# Designing a minibinder against gamma-glutamylcyclotransferase

A tryptophan near the C-terminus of an alphaproteobacterial gamma-glutamylcyclotransferase offered a broad aromatic surface to a 68-residue minibinder. All structures and binding effects described here were computed, not measured.

Target sequence: MKTIYIAYGSNLNHEQMAKRCPKASYIGSTILKGWRLIFKSVATIEKDIRKEVPVGVFEISDQCEKALDVYEDYPQLYDKHKLDINLNGKLVTAMTYVMVANYGIAPPSRKYFDVISDGYKNCSLDLDFLFEAKEHSIKADSGEGYESARWNN

Starting binder: QSEEEIEEEIEEKLEELVELARRLGPRARRAVRIIRDLINEDEEPEVILDLAEAFADMFEDDPGDDPG

The predicted pose of the binder on its target:
Amino acid sequence: MKTIYIAYGSNLNHEQMAKRCPKASYIGSTILKGWRLIFKSVATIEKDIRKEVPVGVFEISDQCEKALDVYEDYPQLYDKHKLDINLNGKLVTAMTYVMVANYGIAPPSRKYFDVISDGYKNCSLDLDFLFEAKEHSIKADSGEGYESARWNN
Amino acid sequence: QSEEEIEEEIEEKLEELVELARRLGPRARRAVRIIRDLINEDEEPEVILDLAEAFADMFEDDPGDDPG
Repeated sequence: MKTIYIAYGSNLNHEQMAKRCPKASYIGSTILKGWRLIFKSVATIEKDIRKEVPVGVFEISDQCEKALDVYEDYPQLYDKHKLDINLNGKLVTAMTYVMVANYGIAPPSRKYFDVISDGYKNCSLDLDFLFEAKEHSIKADSGEGYESARWNN
Repeated sequence: QSEEEIEEEIEEKLEELVELARRLGPRARRAVRIIRDLINEDEEPEVILDLAEAFADMFEDDPGDDPG
């Protein structure tokens, strides 16, 4: 069975996504209207009627989704959200991860940001959206962003 | 590759994941439990192996691999 998956962060990076989900297929990009990209050290999206976020769209298998669930620490760190998107003129239902853990706005690490920046290039997305979110995270830094325990938590 | 050979690779990879997870934490142990559950549910051996390899790659401690 196949799922349409939306990436807005590090999984936009085709090299990283191929590592995490070897059988995933990149199928295009689109814009999520009414959402904005937020950094809480790691990326998430939040509803904002005045904003939009560019995304990469992938087709993933059931085993890929199970791998992503571990990677995203679902459901403690991120939960799943179903969204309708316009993909090449067709309305499709897609899944994405949205942070549910209670962290504050904070800037991403340089290495993590560079992974996402390369992902924007892989998907031909407008980097202005990414730099706007980074600038916002620096200006609105709460000091309480996500701090990775990696696999030690 | 025969199904028997793939099942042998799964057992070897699972042992690797278990050892890594003992040095890591509950999230890595969750990955091991998913693999064991798929084996117990008689999931296709190739699917199990692909997932176990993906988990082994995810156990690297690299800030670029942060979630999101």

The binder's second and third helices flanked that tryptophan, W151, and lay along the target helix bearing Q63, V70 and Y71. Its C-terminal tail reached toward the target's S10 and E72. Each design was made from, and compared with, the best so far, called the working design.

## Design 1: F59V

Binder F59, in the third helix, rested against the target's W151. With valine there, predicted binding was weaker. The complex could not be modelled reliably, so losing aromatic contact was only a plausible explanation.

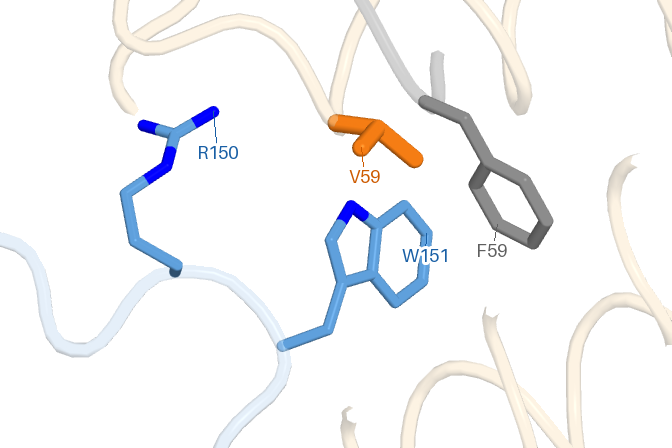
F59V beside target R150 and W151, with the old side chain gray, the new one orange and target residues blue. These views use one predicted model apiece and draw its polar contacts as dashes; the text follows the consensus of the predictions, so the two can differ.

## Design 2: V47L/G68N

Binder V47, in the third helix, touched target Q63, while the terminal G68 made backbone hydrogen bonds to target S10, E72 and Y112. Predicted binding was far stronger, and this became the working design.

L47 reached target P22 as well as Q63. N68 kept the backbone bonds, added hydrogen bonds to target Y8 and the A43 backbone, and nestled against Y8, E72 and Y78. Both larger side chains probably filled vacant space, but their contributions were not separated.

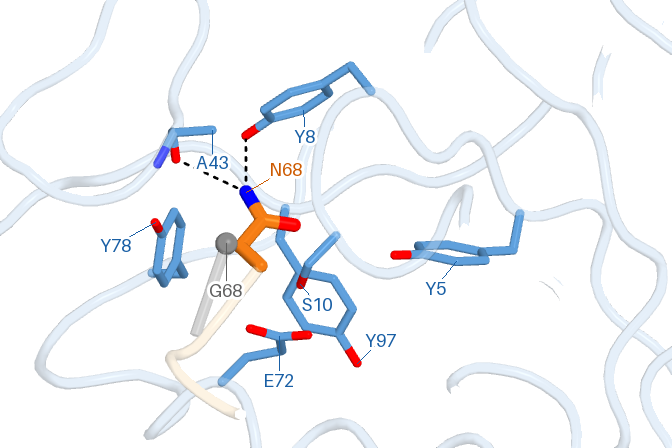
G68N among target Y8, S10, A43, E72 and Y78.

## Design 3: E43V/M58F

Binder loop residue E43 hydrogen-bonded to target Q63. M58, in the third helix, touched target Y71 and W151 and bonded to the latter through its backbone. The pair was superior by the score and was carried forward.

V43 retained nonpolar contact with Q63, whereas F58 touched only Y71. Binder R30 gained a salt bridge to target D69, but backbone bonds to target W151 and N153 disappeared. These mixed changes did not reveal which mutation helped.

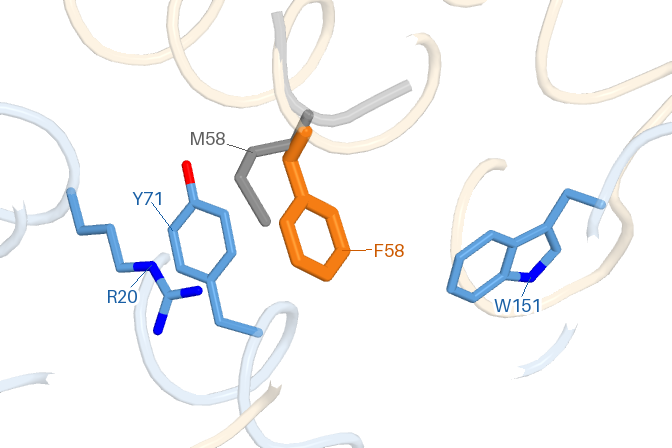
M58F near target R20, Y71 and W151.

## Design 4: D66N/P67H

In the binder's tail, D66 contacted target R20, V42 and Y112, and P67 lay against target V42, L77, Y78 and Y146. The mutations were predicted to be neutral and were not kept.

Both new residues bonded to target S10, and H67 also bonded to E72. However, binder N68 lost its bonds to target A43 and Y112 while forming others, suggesting an exchange of comparable interactions.

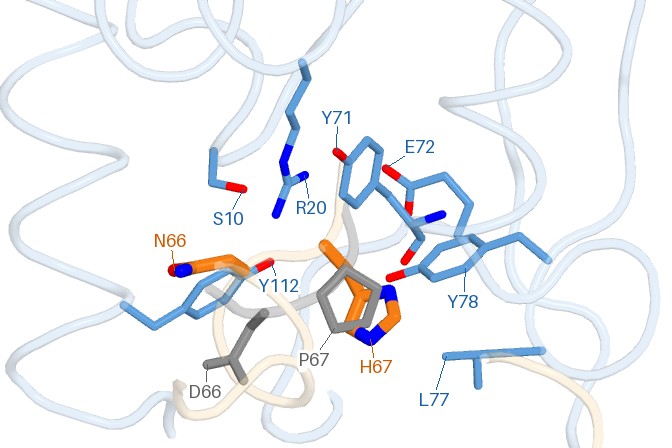
D66N/P67H with target S10, R20, Y71, E72 and Y78.

## Design 5: P26A/D66N

Binder P26, at the start of the second helix, had no consistent target contact; D66 touched target V42 and Y112 and bonded to R20. Predicted binding was essentially unchanged, and the working design stayed.

A26 also made no lasting contact. N66 preserved the bond to R20, which used the binder's backbone and so presumably needed no negative charge.

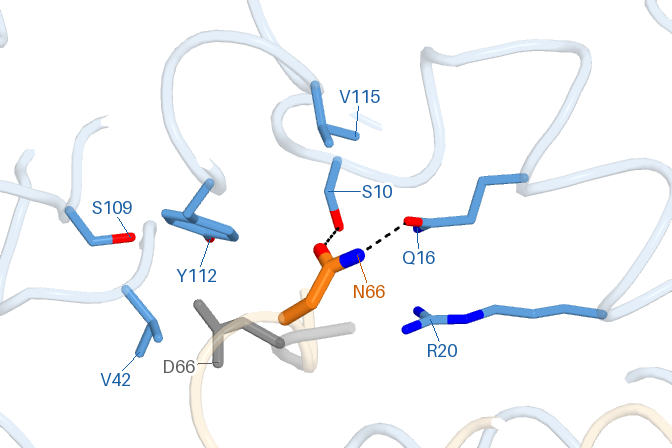
D66N near target R20, V42 and Y112.

## Design 6: R30L/D65N

Binder R30, in the second helix, formed a salt bridge with target D69, touched V70 and bonded to the Y74 backbone. Tail residue D65 only grazed target R20. The design was inferior by the score and was set aside.

L30 retained just the V70 contact, while N65 made backbone bonds to target R20 and R150. Losing arginine's polar interactions was a likely cost, although neither mutation was tested alone.

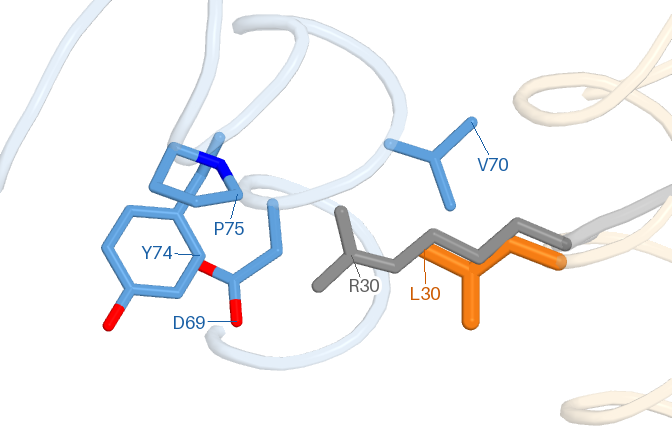
R30L beside target D69, V70 and Y74.

## Design 7: L24F

Binder L24, in the loop before the second helix, leaned against target W151. Phenylalanine was predicted to be deleterious and was rejected.

F24 still touched W151 and also reached target R150, so the contacts did not explain the decline. The rigid ring may have fitted less comfortably than leucine.

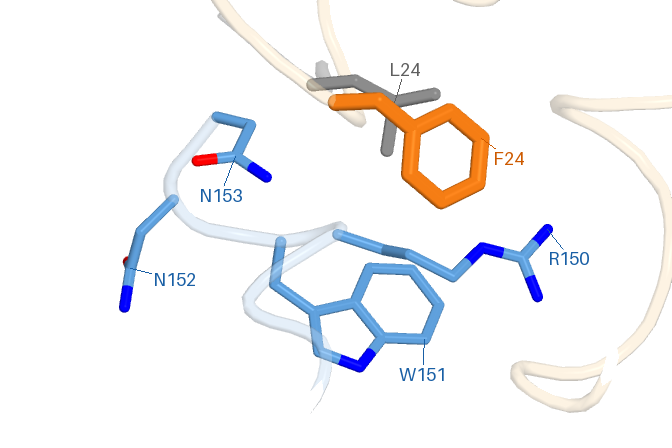
L24F beside target R150 and W151.

## Design 8: P67H

Binder P67 sat among target V42, L77, Y78 and Y146, with a backbone bond to Y112. Histidine alone left predicted binding about the same and was not adopted.

H67 made only glancing contacts, and binder N68 lost its bond to target A43. The neutral result despite these losses suggested that neither the proline's packing nor that bond was essential.

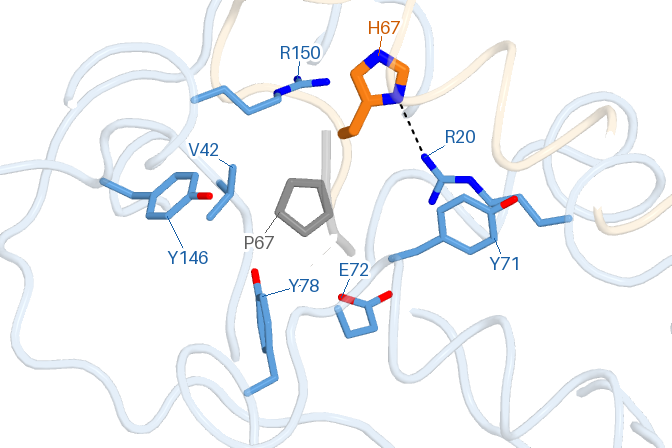
P67H near target V42, Y71, E72, Y78 and Y146.

## Design 9: D66N

Binder D66 lay against target V42 and Y112, its backbone bonded to R20. On its own, asparagine was predicted to be neutral, so aspartate remained.

The similarly shaped N66 preserved these interactions, supporting the inference that charge mattered little here.

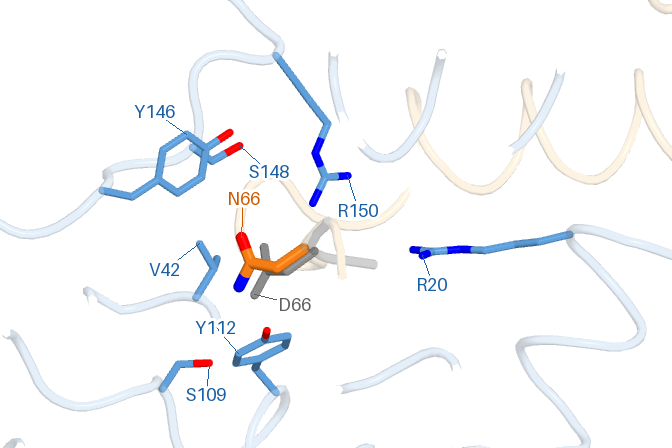
D66N with target R20, V42, Y112 and R150.

## Design 10: L24V/F58I

Binder L24 touched target W151, and binder F58 touched target Y71. Predicted binding was greatly reduced, and the pair was discarded.

V24 no longer reached W151 and merely brushed target N153. I58 contacted target R20 and Y71, while binder R30 lost its salt bridge. Shortening residue 24 or placing a beta-branched residue in the helix at 58 could each have contributed.

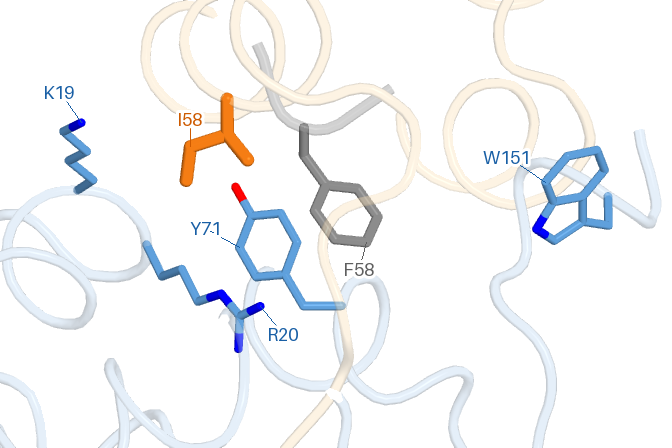
F58I near target K19, R20, Y71 and W151.

## Design 11: D62G

Binder D62, early in the tail, had only slight contact with target R150. With glycine, predicted binding hardly changed, and the working design was retained.

G62 skimmed target W151, and binder P67 lost contact with target Y146. The aspartate apparently contributed little in this setting.

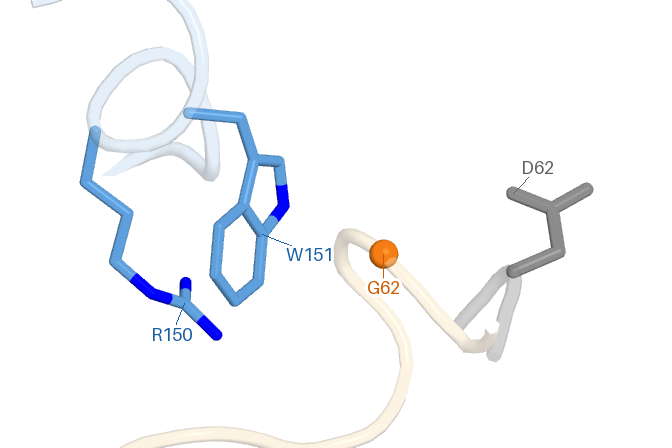
D62G near target R150 and W151.

## Design 12: R23S/L38S

Binder R23, in the first helix, made no persistent target contact, while L38, in the second, lay against target Q63. The serines gave weaker predicted binding and were dropped.

S23 grazed target W151 and N153, and S38 hydrogen-bonded to Q63. That bond may have been a poor substitute for leucine's packing, though serine could also have destabilized either helix.

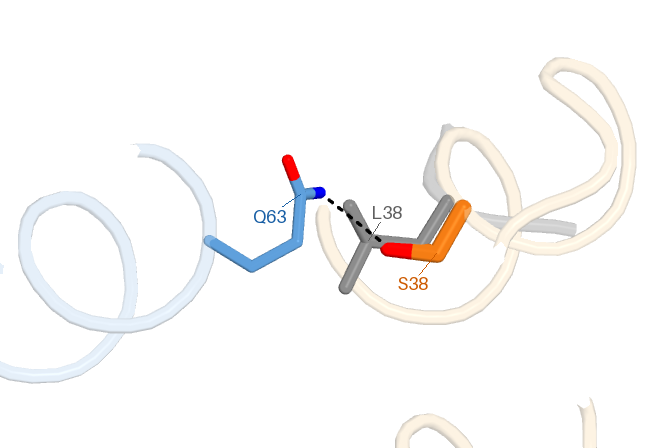
L38S beside target Q63.

## Design 13: V43T/A56V

Binder V43 touched target Q63; A56, in the third helix, had no regular target partner. This combination was predicted to be neutral and was not retained.

T43 made only faint contact with Q63, and V56 still had no partner. Close nonpolar packing at position 43 therefore seemed dispensable.

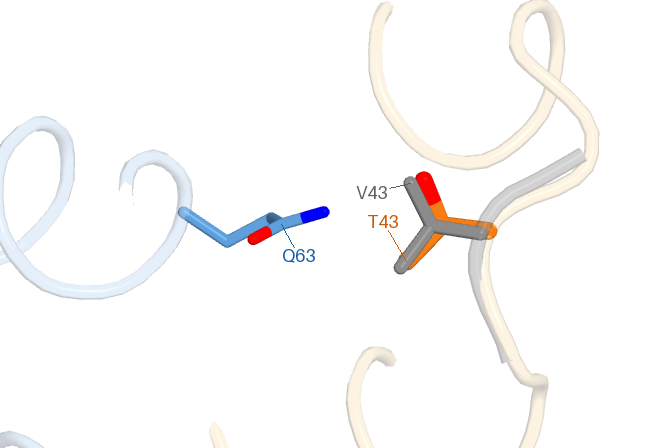
V43T beside target Q63.

## Design 14: G64D/N68T

Binder G64 grazed target K111. N68 fitted against target Y8, E72 and Y78 within a network of hydrogen bonds. The design was about equal by the score, leaving the working design in place.

D64 rested against K111. T68 lost the bonds to target Y8, A43 and Y112, but kept the packing and the S10 backbone bond, and its hydroxyl bonded to E72. Either small polar residue appeared able to occupy this pocket.

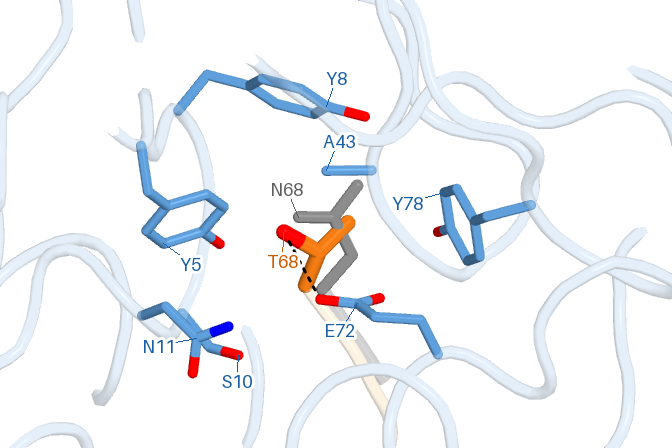
N68T among target Y8, S10, A43, E72 and Y78.

## Design 15: G64A

Binder G64, in the tail, lay just within reach of target K111. Predicted binding was unchanged with alanine, which was not adopted.

A64 formed no stable target contact, consistent with a peripheral position.

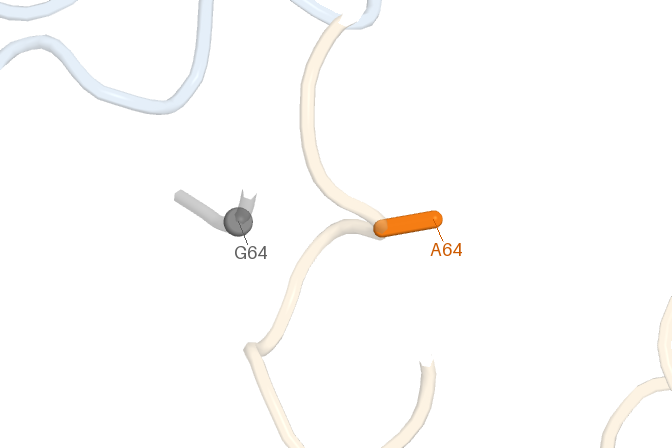
G64A, with the old binder laid onto the new pose and no target residue close enough to draw.

## Design 16: F58A

Binder F58 rested its ring against target Y71. Alanine was predicted to be beneficial, and this became the working design.

A58 touched target W151 and bonded to it through its backbone. Binder residues 25–27 regained contacts with target W151 and N153, although binder R30 lost its salt bridge. The ring had probably hindered this arrangement, which the more flexible methionine had allowed. E43V may thus have supplied the gain in design 3, but it was never tested alone.

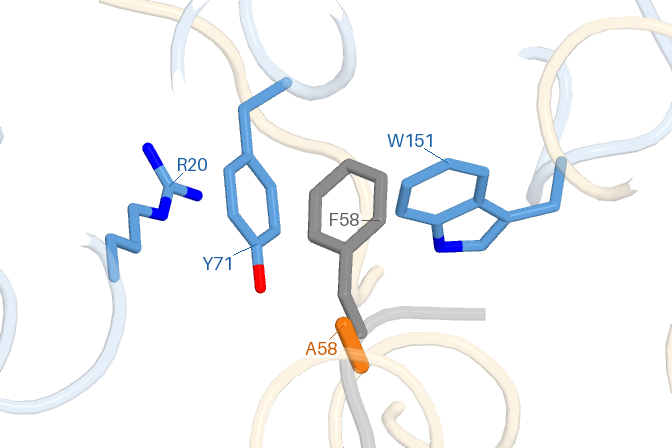
F58A near target R20, Y71 and W151.

## The best design

Design 16 was the best overall, with a confidently modelled interface and far stronger predicted binding than the start. Its net mutations were E43V/V47L/M58A/G68N.

Final binder: QSEEEIEEEIEEKLEELVELARRLGPRARRAVRIIRDLINEDVEPELILDLAEAFADAFEDDPGDDPN

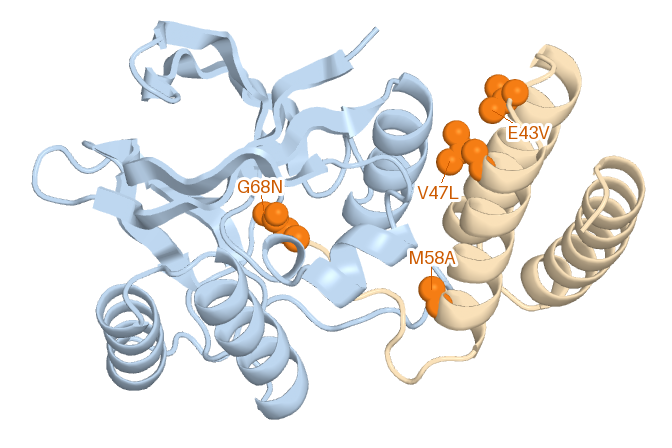
The final complex, with the target pale blue, the binder pale orange and side chains differing from the start as orange spheres.

## What the predictions favored

Around target W151, the predictions favored leucine at binder position 24, phenylalanine at 59 and alanine at 58, with backbone hydrogen bonds from binder residues 25 and 58. They disfavored phenylalanine at 24, valine at 59 and especially L24V/F58I.

Near target P22 and Q63, they favored leucines at binder positions 38 and 47, while 43 accepted valine or threonine. Binder position 30 appeared to suit arginine, which could reach the target's Y74 backbone. In the pocket formed by target Y8, E72 and Y78, they favored a small polar residue at binder position 68, either asparagine or threonine. These preferences all came from paired mutations and were less certain.

Binder positions 62, 64, 66 and 67 tolerated the substitutions tried, with no predicted gain. Overall, the predictions favored snug packing around the target's tryptophan and an anchored binder C-terminus; extra bulk or additional hydrogen bonds did not reliably help.